# Ranking nanobody variants against an RTX toxin-activating lysine-acyltransferase

The target is an RTX toxin-activating lysine-acyltransferase from Alphaproteobacteria, or possibly one domain of it.

Target sequence: MVDTQTGVTGSGPEAKKTVSQVMGEMVWLLTQSPIHKQLFIGDLEWFIMPPILLEQFRIFHGPQHPVAFALWARVSEDTENRLKSGGYKLRPDEWKGGDRAWIIEVVAPFGGHDEILEDMAKNIFPNETFKYHHVNDAGQREVVERAPVSENTH

Starting nanobody, numbered sequentially along the chain: EVQLVESGGGLVQPGGSLTLSCAASGFTFSDTNMAWYRQAPGKKRELVAGITTAGITYYMDSVKGRFTISRDNAKNSVYLQMNSLRAEDTAVYYCAAIITFFFSRRYWGQGTLVTVSS

Folding the sequences together gives this model.
């Protein structure tokens, strides 16, 4: 069973975490990902701080430690066009610059990416289309679009 | 070419033990996080256990305390020690290499069948 957390809980006494606690869990997960552990500390300012402060993140917990996190954005058309053209870095003001939903990153050092996508589709984007980058078998980055699937649609 | 070859599956009675092995090639094993998944008949494939390059592990709730994942970088191998096996552990077990960048692809082995039956 994997517990999840969305949003910042800097002042709440129940189960929610502060900004620094969320950042700590995310950084720890980044250190467990060979690709992501090469980021500089300065990269955290553009990579995780905006979604933390905007509460546009979801952390998944196992019994002993966090196991994954996901970040999303709601971007403008101009920002979406840049993402579709191969960009991936967002300026802080671009994370909530429009209404076009994107999963920006999933960090899951233990696996479970498909389960995370289904959780995000169900709980974060149940009634809207969202997009994300995928690296295909040829090593090429492509954009995937996911149509809405309501939890009541079966 | 990435190859993952699972072995060690078989028929075992409830309460028994098996050790699954996965031999990996075609990538830098010591830089790659590894996992075991399983798929029971009529069910979705599920993550059973994972291990990072630093040796940090994850287990699904139903196997914690009974299963142990380990790795040997010198042999490019990952293992799953399965103890106190139950009928609900019956599944095809898959070794997976977790190669993440954005929504990076994963590689799967062909699987090894574990049947727990009296």
């Amino acid at each position: 069973m994997v517990d999840t957390q969305t949003g910042v809980t800097g002042s709440g006494p129940e189960a929610k975490k502060t900004v620094s606690q969320v950042m700590g869990e995310m950084v720890w997960l980044l250190t467990q990902s060979p690709i992501h552990k090469q980021l500089f500390i300065g990269d955290l300012e553009w990579f995780i701080m905006p979604p933390i402060l905007l509460e546009q993140f979801r952390i998944f917990h196992g019994p002993q430690h966090p196991v994954a996190f996901a970040l999303w954005a709601r971007v403008s058309e101009d920002t979406e066009n840049r993402l579709k053209s191969g960009g991936y870095k967002l300026r802080p003001d671009e994370w909530k610059g429009g209404d076009r939903a994107w999963i920006i990153e999933v960090v899951a050092p233990f696996g479970g990416h498909d389960e995370i996508l289904e959780d995000m589709a169900k709980n974060i984007f149940p009634n809207e289309t969202f997009k994300y980058h995928h690296v295909n078998d040829a090593g090429q980055r492509e954009v995937v679009e996911r149509a809405p699937v309501s939890e009541n649609t079966h | 070419e990435v190859q993952l070859v699972e072995s060690g599956g078989g028929l075992v009675q409830p309460g028994g033990s098996l050790t699954l092995s996965c031999a990996a090639s075609g990538f830098t094993f010591s830089d790659t996080n590894m996992a075991w998944y399983r798929q029971a008949p009529g069910k979705k494939r599920e993550l059973v256990a994972g291990i990072t390059t630093a040796g940090i592990t994850y287990y699904m709730d139903s196997v914690k305390g009974r299963f142990t994942i380990s790795r040997d970088n010198a042999k490019n191998s990952v293992y799953l020690q399965m103890n106190s096996l139950r009928a609900e552990d019956t599944a095809v077990y898959y070794c997976a290499a977790i190669i993440t960048f954005f929504f990076s692809r994963r590689y799967w082995g062909q699987g090894t069948l574990v049947t727990v039956s009296s």

All structures and binding outcomes here are computed predictions, with no experiments behind them.

## 1. G50V and F102I

Binder Gly50, in CDR2, grazes target Phe110, while Phe102, in CDR3, rests against target Tyr88, His133 and Arg141. With G50V and F102I in place, the binder is predicted to fall far behind the starting design. No reliable binding arrangement emerges. Crowding at position 50 or loss of the aromatic ring at 102 could be responsible.

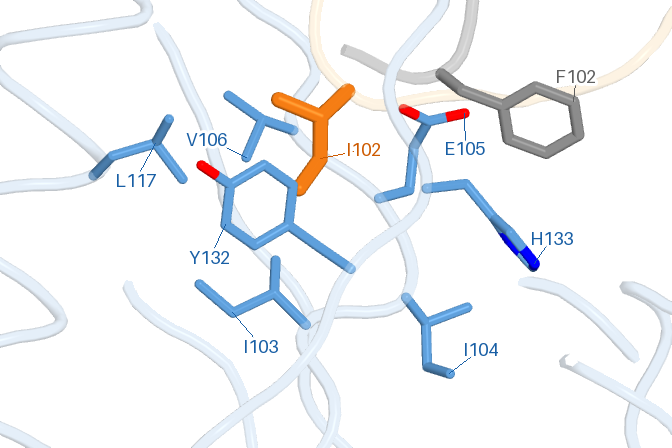
F102I near target Tyr132 and His133, with the old side chain gray, the new one orange and target residues blue. Only one of the repeated predictions is pictured each time, with dashes for its possible hydrogen bonds; the description keeps to bonds found in a majority of the models.

## 2. I56P

Ile56 in CDR2 lies against target Trp28, His65 and Phe110. With I56P, predicted binding deteriorates sharply versus the starting design. The model cannot place this variant with confidence. Proline probably gives up hydrophobic contact with those rings, and it may also distort the loop's backbone.

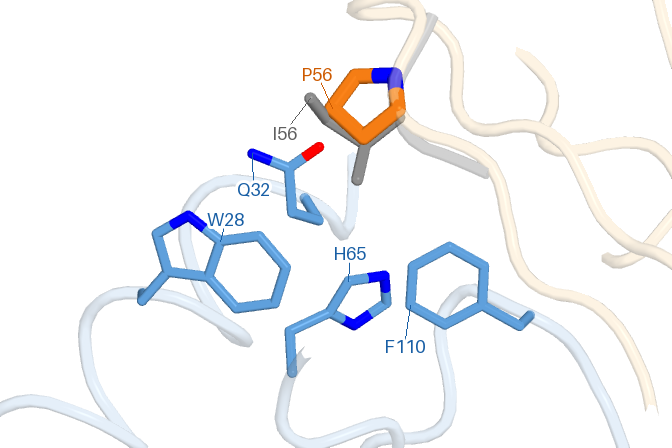
I56P overlaid on the earlier pose, beside target Trp28, His65 and Phe110.

## 3. D31E and R105N

Asp31 in CDR1 brushes target Pro34, and Arg105 in CDR3 forms a salt bridge with target Asp137. The prediction for D31E with R105N is a probable improvement, making this the best design so far, and both substitutions carry forward.

Binder Glu31 stays peripheral. Asn105 hydrogen-bonds to target His134 and Asp137 and pairs its backbone with target Val135, which binder Ser104 now touches too. The shorter side chain may let CDR3 lie closer along this strand, though neither substitution is tested alone.

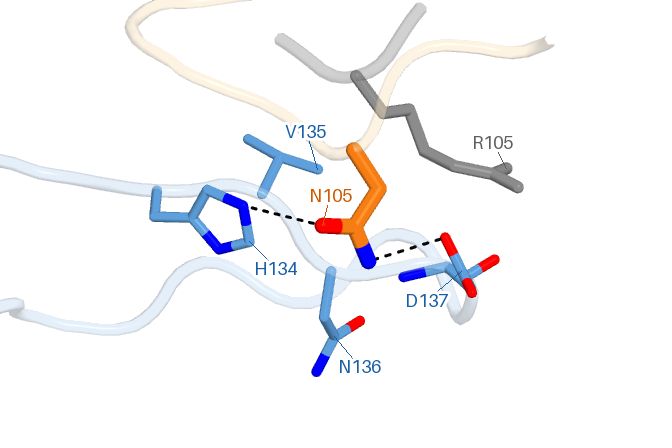
R105N beside target His134, Val135 and Asp137.

## 4. G50L

This substitution changes only binder Gly50, which sits just within reach of target Phe110. With G50L in place, the binder is expected to underperform the best design so far by a wide margin. There is no dependable model of the complex. Glycine has no side chain, so it likely leaves room for the target's ring that leucine would take away.

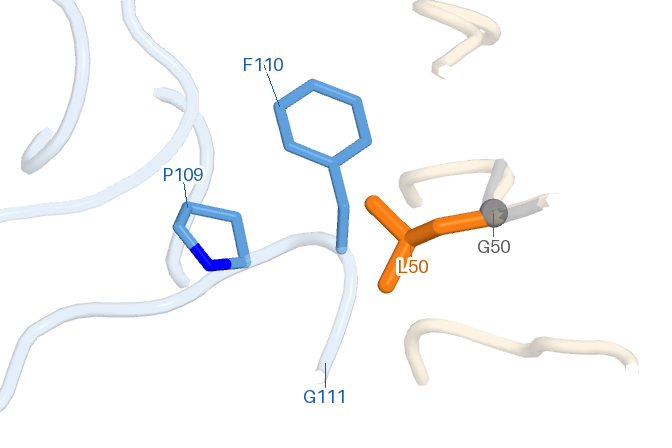
G50L overlaid on the earlier pose, near target Pro109, Phe110 and Gly111.

## 5. N33H and R106K

Asn33 in CDR1 hydrogen-bonds to the backbone of target Gln32 and Pro109, and Arg106 in CDR3 pairs with target Asp114. With N33H and R106K, modelled binding deteriorates severely. The binder's placement becomes uncertain. Because lysine keeps the positive charge, I suspect the loss of asparagine's compact amide more, but the pair cannot settle that.

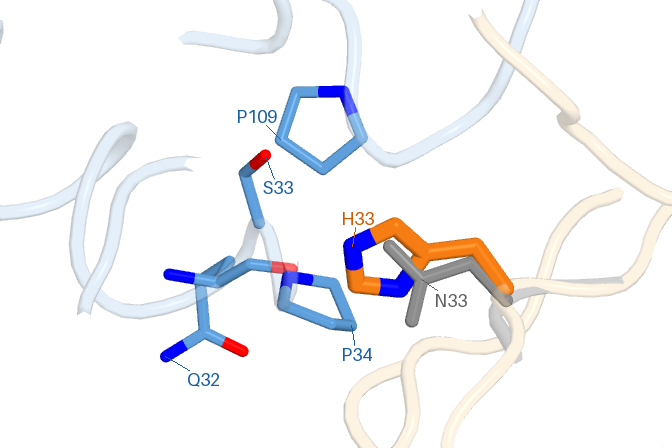
N33H overlaid on the earlier pose, near target Gln32 and Pro109.

## 6. N105K and R106E

Binder Asn105 hydrogen-bonds to target His134, Val135 and Asp137, next to the salt bridge from Arg106 to target Asp114. For N105K with R106E, the computed verdict is a probable impairment.

Lys105 forms a salt bridge with target Asp137 but loses the backbone pairing, while Glu106 turns to the backbone of target Gly112 and His113. These contacts apparently do not repay the losses, and a negative charge near target Asp114 may add repulsion.

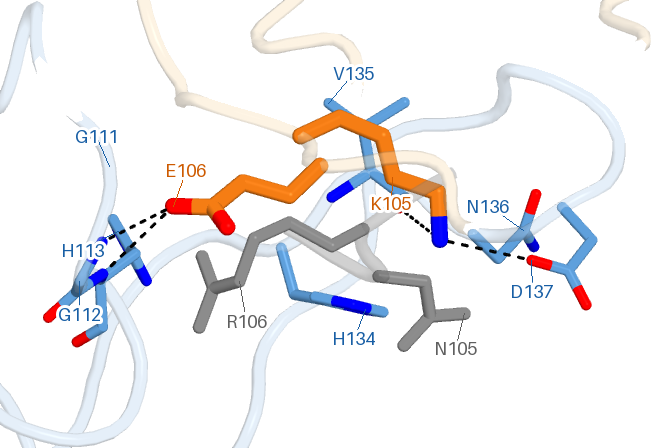
N105K and R106E near target His113 and Asp137, with the old binder overlaid on the new pose.

## 7. N33Y and Y58L

Binder Asn33 holds the target backbone at Gln32 and Pro109, and Tyr58 in CDR2 contacts target Val2, Val67 and Phe110. With N33Y and Y58L in place, the binder is predicted to trail the best design so far badly. No convincing complex results. Tyrosine may be too bulky for position 33, although the leucine could also contribute.

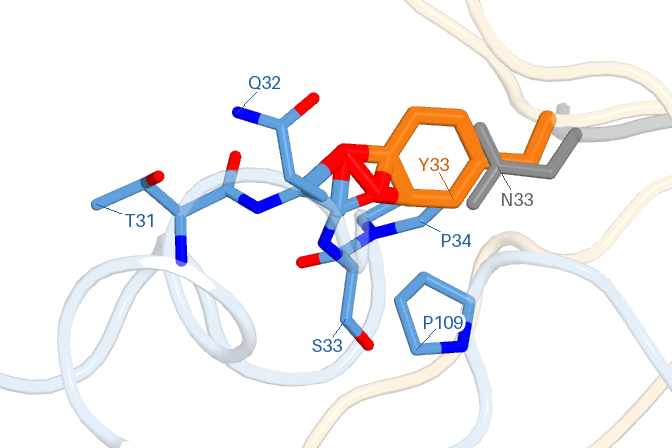
N33Y beside target Gln32, Pro34 and Pro109.

## 8. Y58A

Y58A removes the binder ring that reaches target Val2, Val67 and Phe110. Predicted binding improves over the best design so far, and Ala58 is kept.

The alanine touches only target Phe110, so the contacts alone do not explain the gain. Perhaps a small side chain lets the neighbouring residues settle more comfortably around that ring.

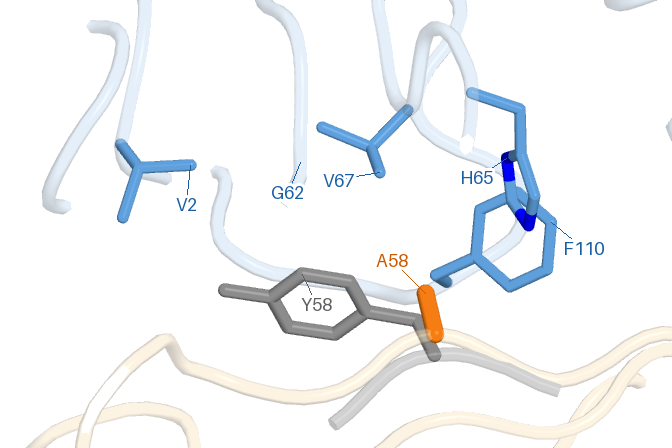
Y58A with target Val2, Val67 and Phe110.

## 9. N105R and R106N

Binder Asn105 bonds to target His134, Val135 and Asp137, while Arg106 engages target His113 and Asp114. N105R with R106N is a probable wash in the prediction, so neither is adopted.

Arg105 regains its salt bridge to target Asp137, and Asn106 makes no lasting contact. The bridge to target Asp114 therefore seems dispensable, at least with arginine at binder position 105.

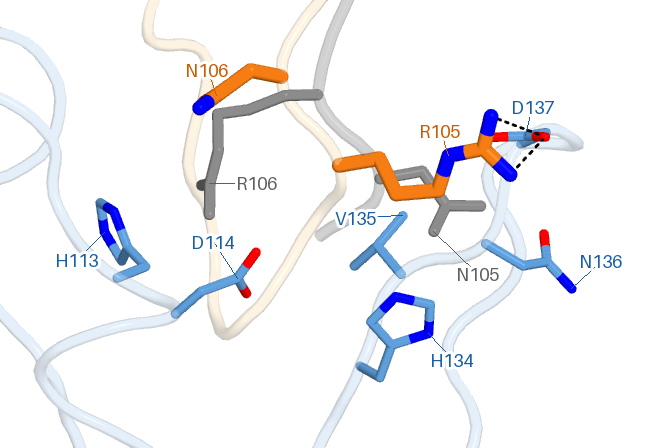
N105R and R106N near target His113, Asp114 and Asp137.

## 10. N33V and F103L

Binder Asn33 bonds to the target backbone, and Phe103 in CDR3 nestles among target Ile103, Val106, His113, Leu117 and Tyr132. With N33V and F103L in place, the binder is expected to bind far more weakly than the best design so far. Its position cannot be established. Valine has no side-chain hydrogen bonds to offer, and leucine may underfill this largely hydrophobic pocket.

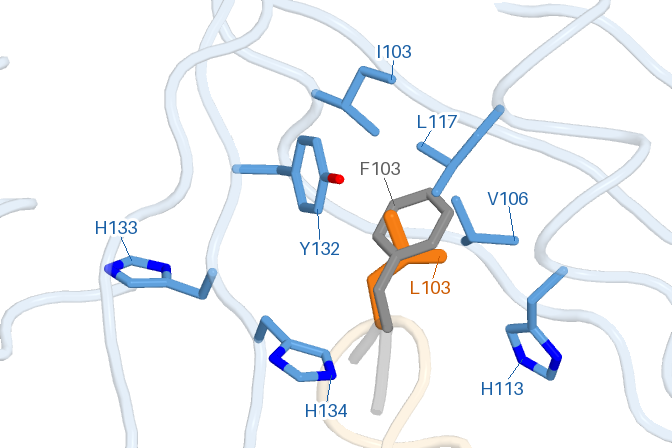
F103L among target Ile103, Val106, Leu117 and Tyr132.

## 11. F103Y and S104R

Besides filling that pocket, binder Phe103 pairs its backbone with target Val135, which binder Ser104 also touches. With F103Y and S104R, computed binding deteriorates versus the best design so far.

Arg104 still meets target Val135, but Tyr103 loses the backbone bond and the contacts with target His113 and Leu117. The added hydroxyl may suit the greasy pocket poorly, though the arginine could also shift the loop.

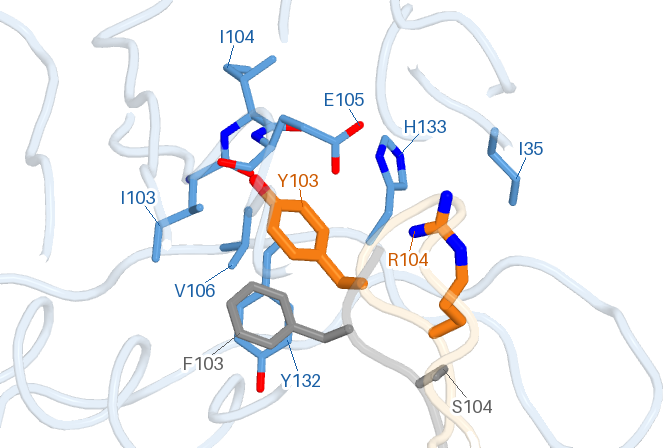
F103Y and S104R with target Ile103, Val106, Tyr132 and His133.

## 12. A35V and F103T

Ala35 in CDR1 skims target Phe110, and binder Phe103 occupies the hydrophobic pocket. The prediction for A35V with F103T is a probable impairment, and a large one.

Val35 presses against target Phe110, but Thr103 only brushes target His113 and Asp114. Binder Ile98 also loses its contact with target Phe110. An emptied pocket is a plausible cause, possibly compounded by crowding from the valine.

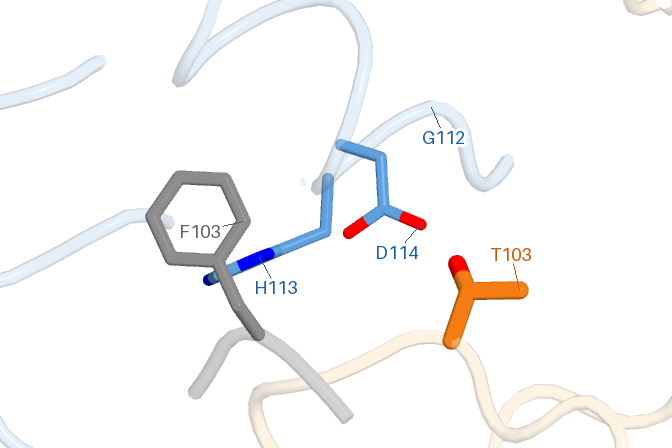
F103T near target His113 and Asp114, with the old binder overlaid on the new pose.

## 13. T52N and I99V

Thr52 in CDR2 hydrogen-bonds to target Gln32 and lies against target Pro109 and Phe110, whereas Ile99 in CDR3 has no consistent partner. With T52N and I99V in place, the binder is predicted to do far worse than the best design so far. No trustworthy pose is found. Asparagine may fail to reproduce threonine's mix of hydroxyl and methyl contacts, although I99V could alter the shape of CDR3.

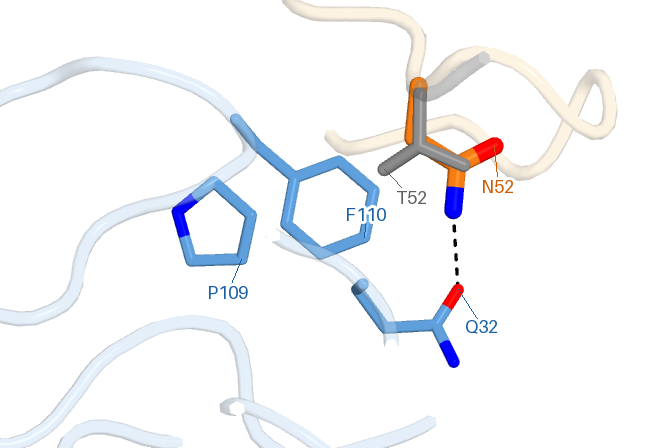
T52N beside target Gln32, Pro109 and Phe110.

## 14. N33P and T53S

Binder Asn33 links to target Gln32 and Pro109, and Thr53 in CDR2 lightly touches target Pro34. With N33P and T53S, modelled binding deteriorates.

Pro33 rests on target Pro34 without the old hydrogen bonds, and Ser53 has no stable contact. Binder Phe103 also loses its backbone bond to target Val135, which suggests that a disturbance here can spread to CDR3.

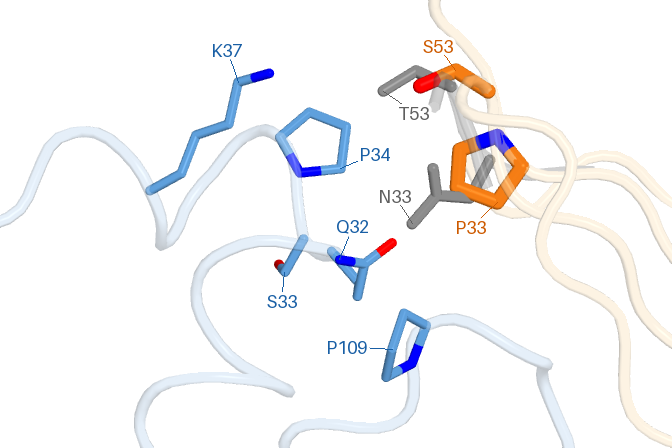
N33P and T53S near target Gln32, Pro34 and Pro109.

## 15. A58V and S104P

Binder Ala58 touches target Phe110, and binder Ser104 touches target Val135. For A58V with S104P, the calculation points to a severe impairment.

Val58 adds contact with target His65, while Pro104 meets target His113 instead of Val135. Framework Leu47 loses its hold on target Gly111 and Glu115. Proline may bend CDR3 away from the strand, or valine may nudge the binder out of position.

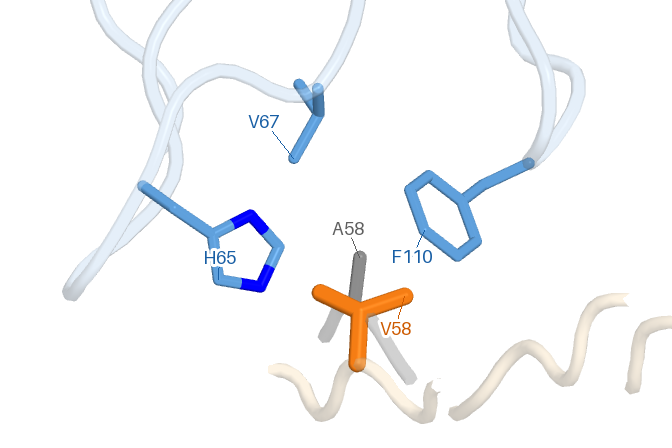
A58V with target His65, Val67 and Phe110.

## 16. N33L and T53W

Binder Asn33 supplies hydrogen bonds to the target backbone, and Thr53 sits at the edge of target Pro34. With N33L and T53W in place, the binder is expected to fall well short of the best design so far. Its docking is unresolved. Leucine has roughly asparagine's size without its polar groups, and tryptophan may simply not fit.

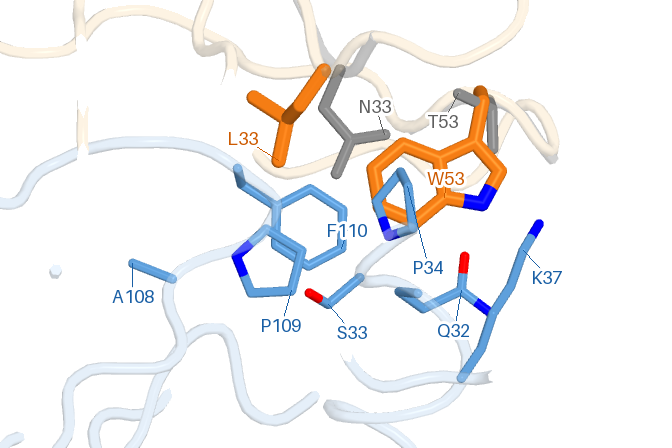
N33L and T53W overlaid on the earlier pose, near target Gln32, Pro34 and Pro109.

## 17. G50E and F101Y

Binder Gly50 borders target Phe110, and Phe101 in CDR3 leans on target Ile35 and His36. With G50E and F101Y, predicted binding deteriorates steeply. The model offers no credible placement. Glutamate would put bulk and charge where leucine alone is already poorly tolerated, so it is the likelier cause.

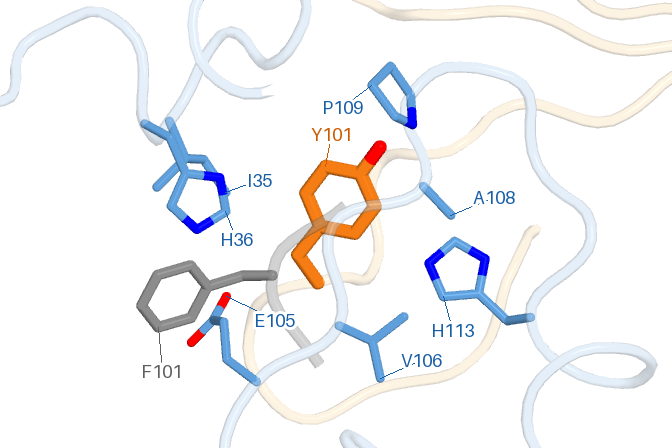
F101Y overlaid on the earlier pose, near target Ile35, His36 and Glu105.

## 18. E31S and F101G

Binder Glu31 makes glancing contact with target Pro34, while Phe101 lies against target Ile35 and His36. The prediction for E31S with F101G is a probable improvement, and both are kept.

Ser31 remains peripheral, and Gly101 only grazes target His36, Glu105 and Val106. These contacts do not explain the gain. Glycine might help CDR3 seat its neighbouring phenylalanines, but its effect cannot be separated from that of E31S.

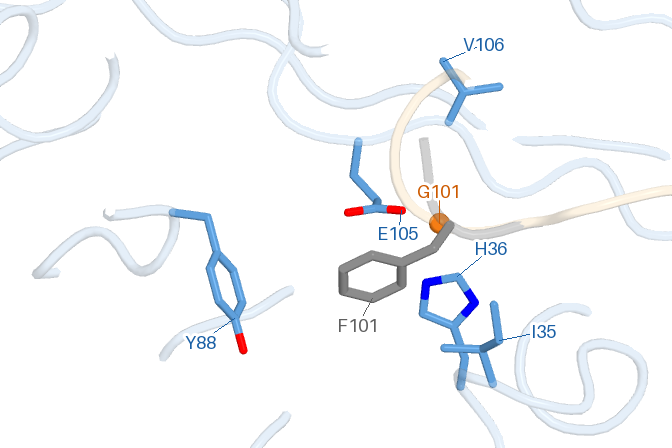
F101G with target Ile35, His36, Glu105 and Val106.

## What the predictions favor

Variant 18 is the best overall. It differs from the start by D31S, Y58A, F101G and R105N, and is predicted to bind far better, with a confidently modelled interface.

Final sequence: EVQLVESGGGLVQPGGSLTLSCAASGFTFSSTNMAWYRQAPGKKRELVAGITTAGITAYMDSVKGRFTISRDNAKNSVYLQMNSLRAEDTAVYYCAAIITGFFSNRYWGQGTLVTVSS

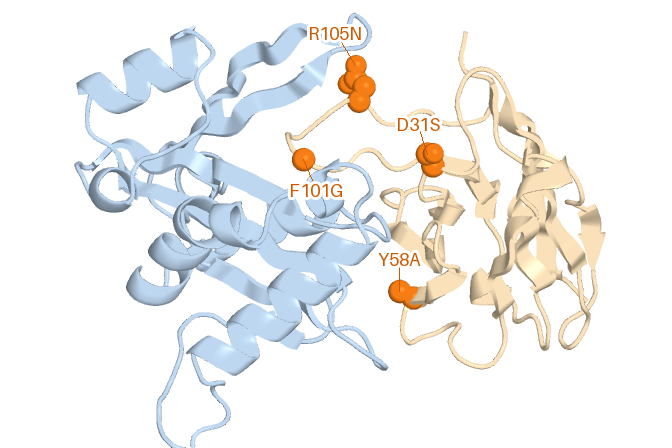
The final complex, with the target pale blue, the binder pale orange and side chains that differ from the start as orange spheres.

The predictions favor a close but uncrowded fit around target Phe110, supplied by binder Leu47, Thr52, Ile56, Ala58 and Ile98. Single substitutions support glycine over leucine at 50, isoleucine over proline at 56, and alanine over tyrosine at 58. Nearby, the small amide of binder Asn33 suits the exposed target backbone. Every variant replacing it ranks lower, although each carries a second substitution.

In CDR3, the favored arrangement has Phe103 in the hydrophobic pocket, Phe102 against target His133 and Arg141, and backbone pairing with target Val135. Binder Ser104 and Asn105 fit along that strand, and position 101 needs no ring. Arg106 pairs with target Asp114 but appears less critical.

On this evidence, much of it from paired substitutions, the changes to avoid in the binder are bulk at 50, proline at 56 or 104, negative charge at 106, and replacement of Asn33, Thr52 or Phe103.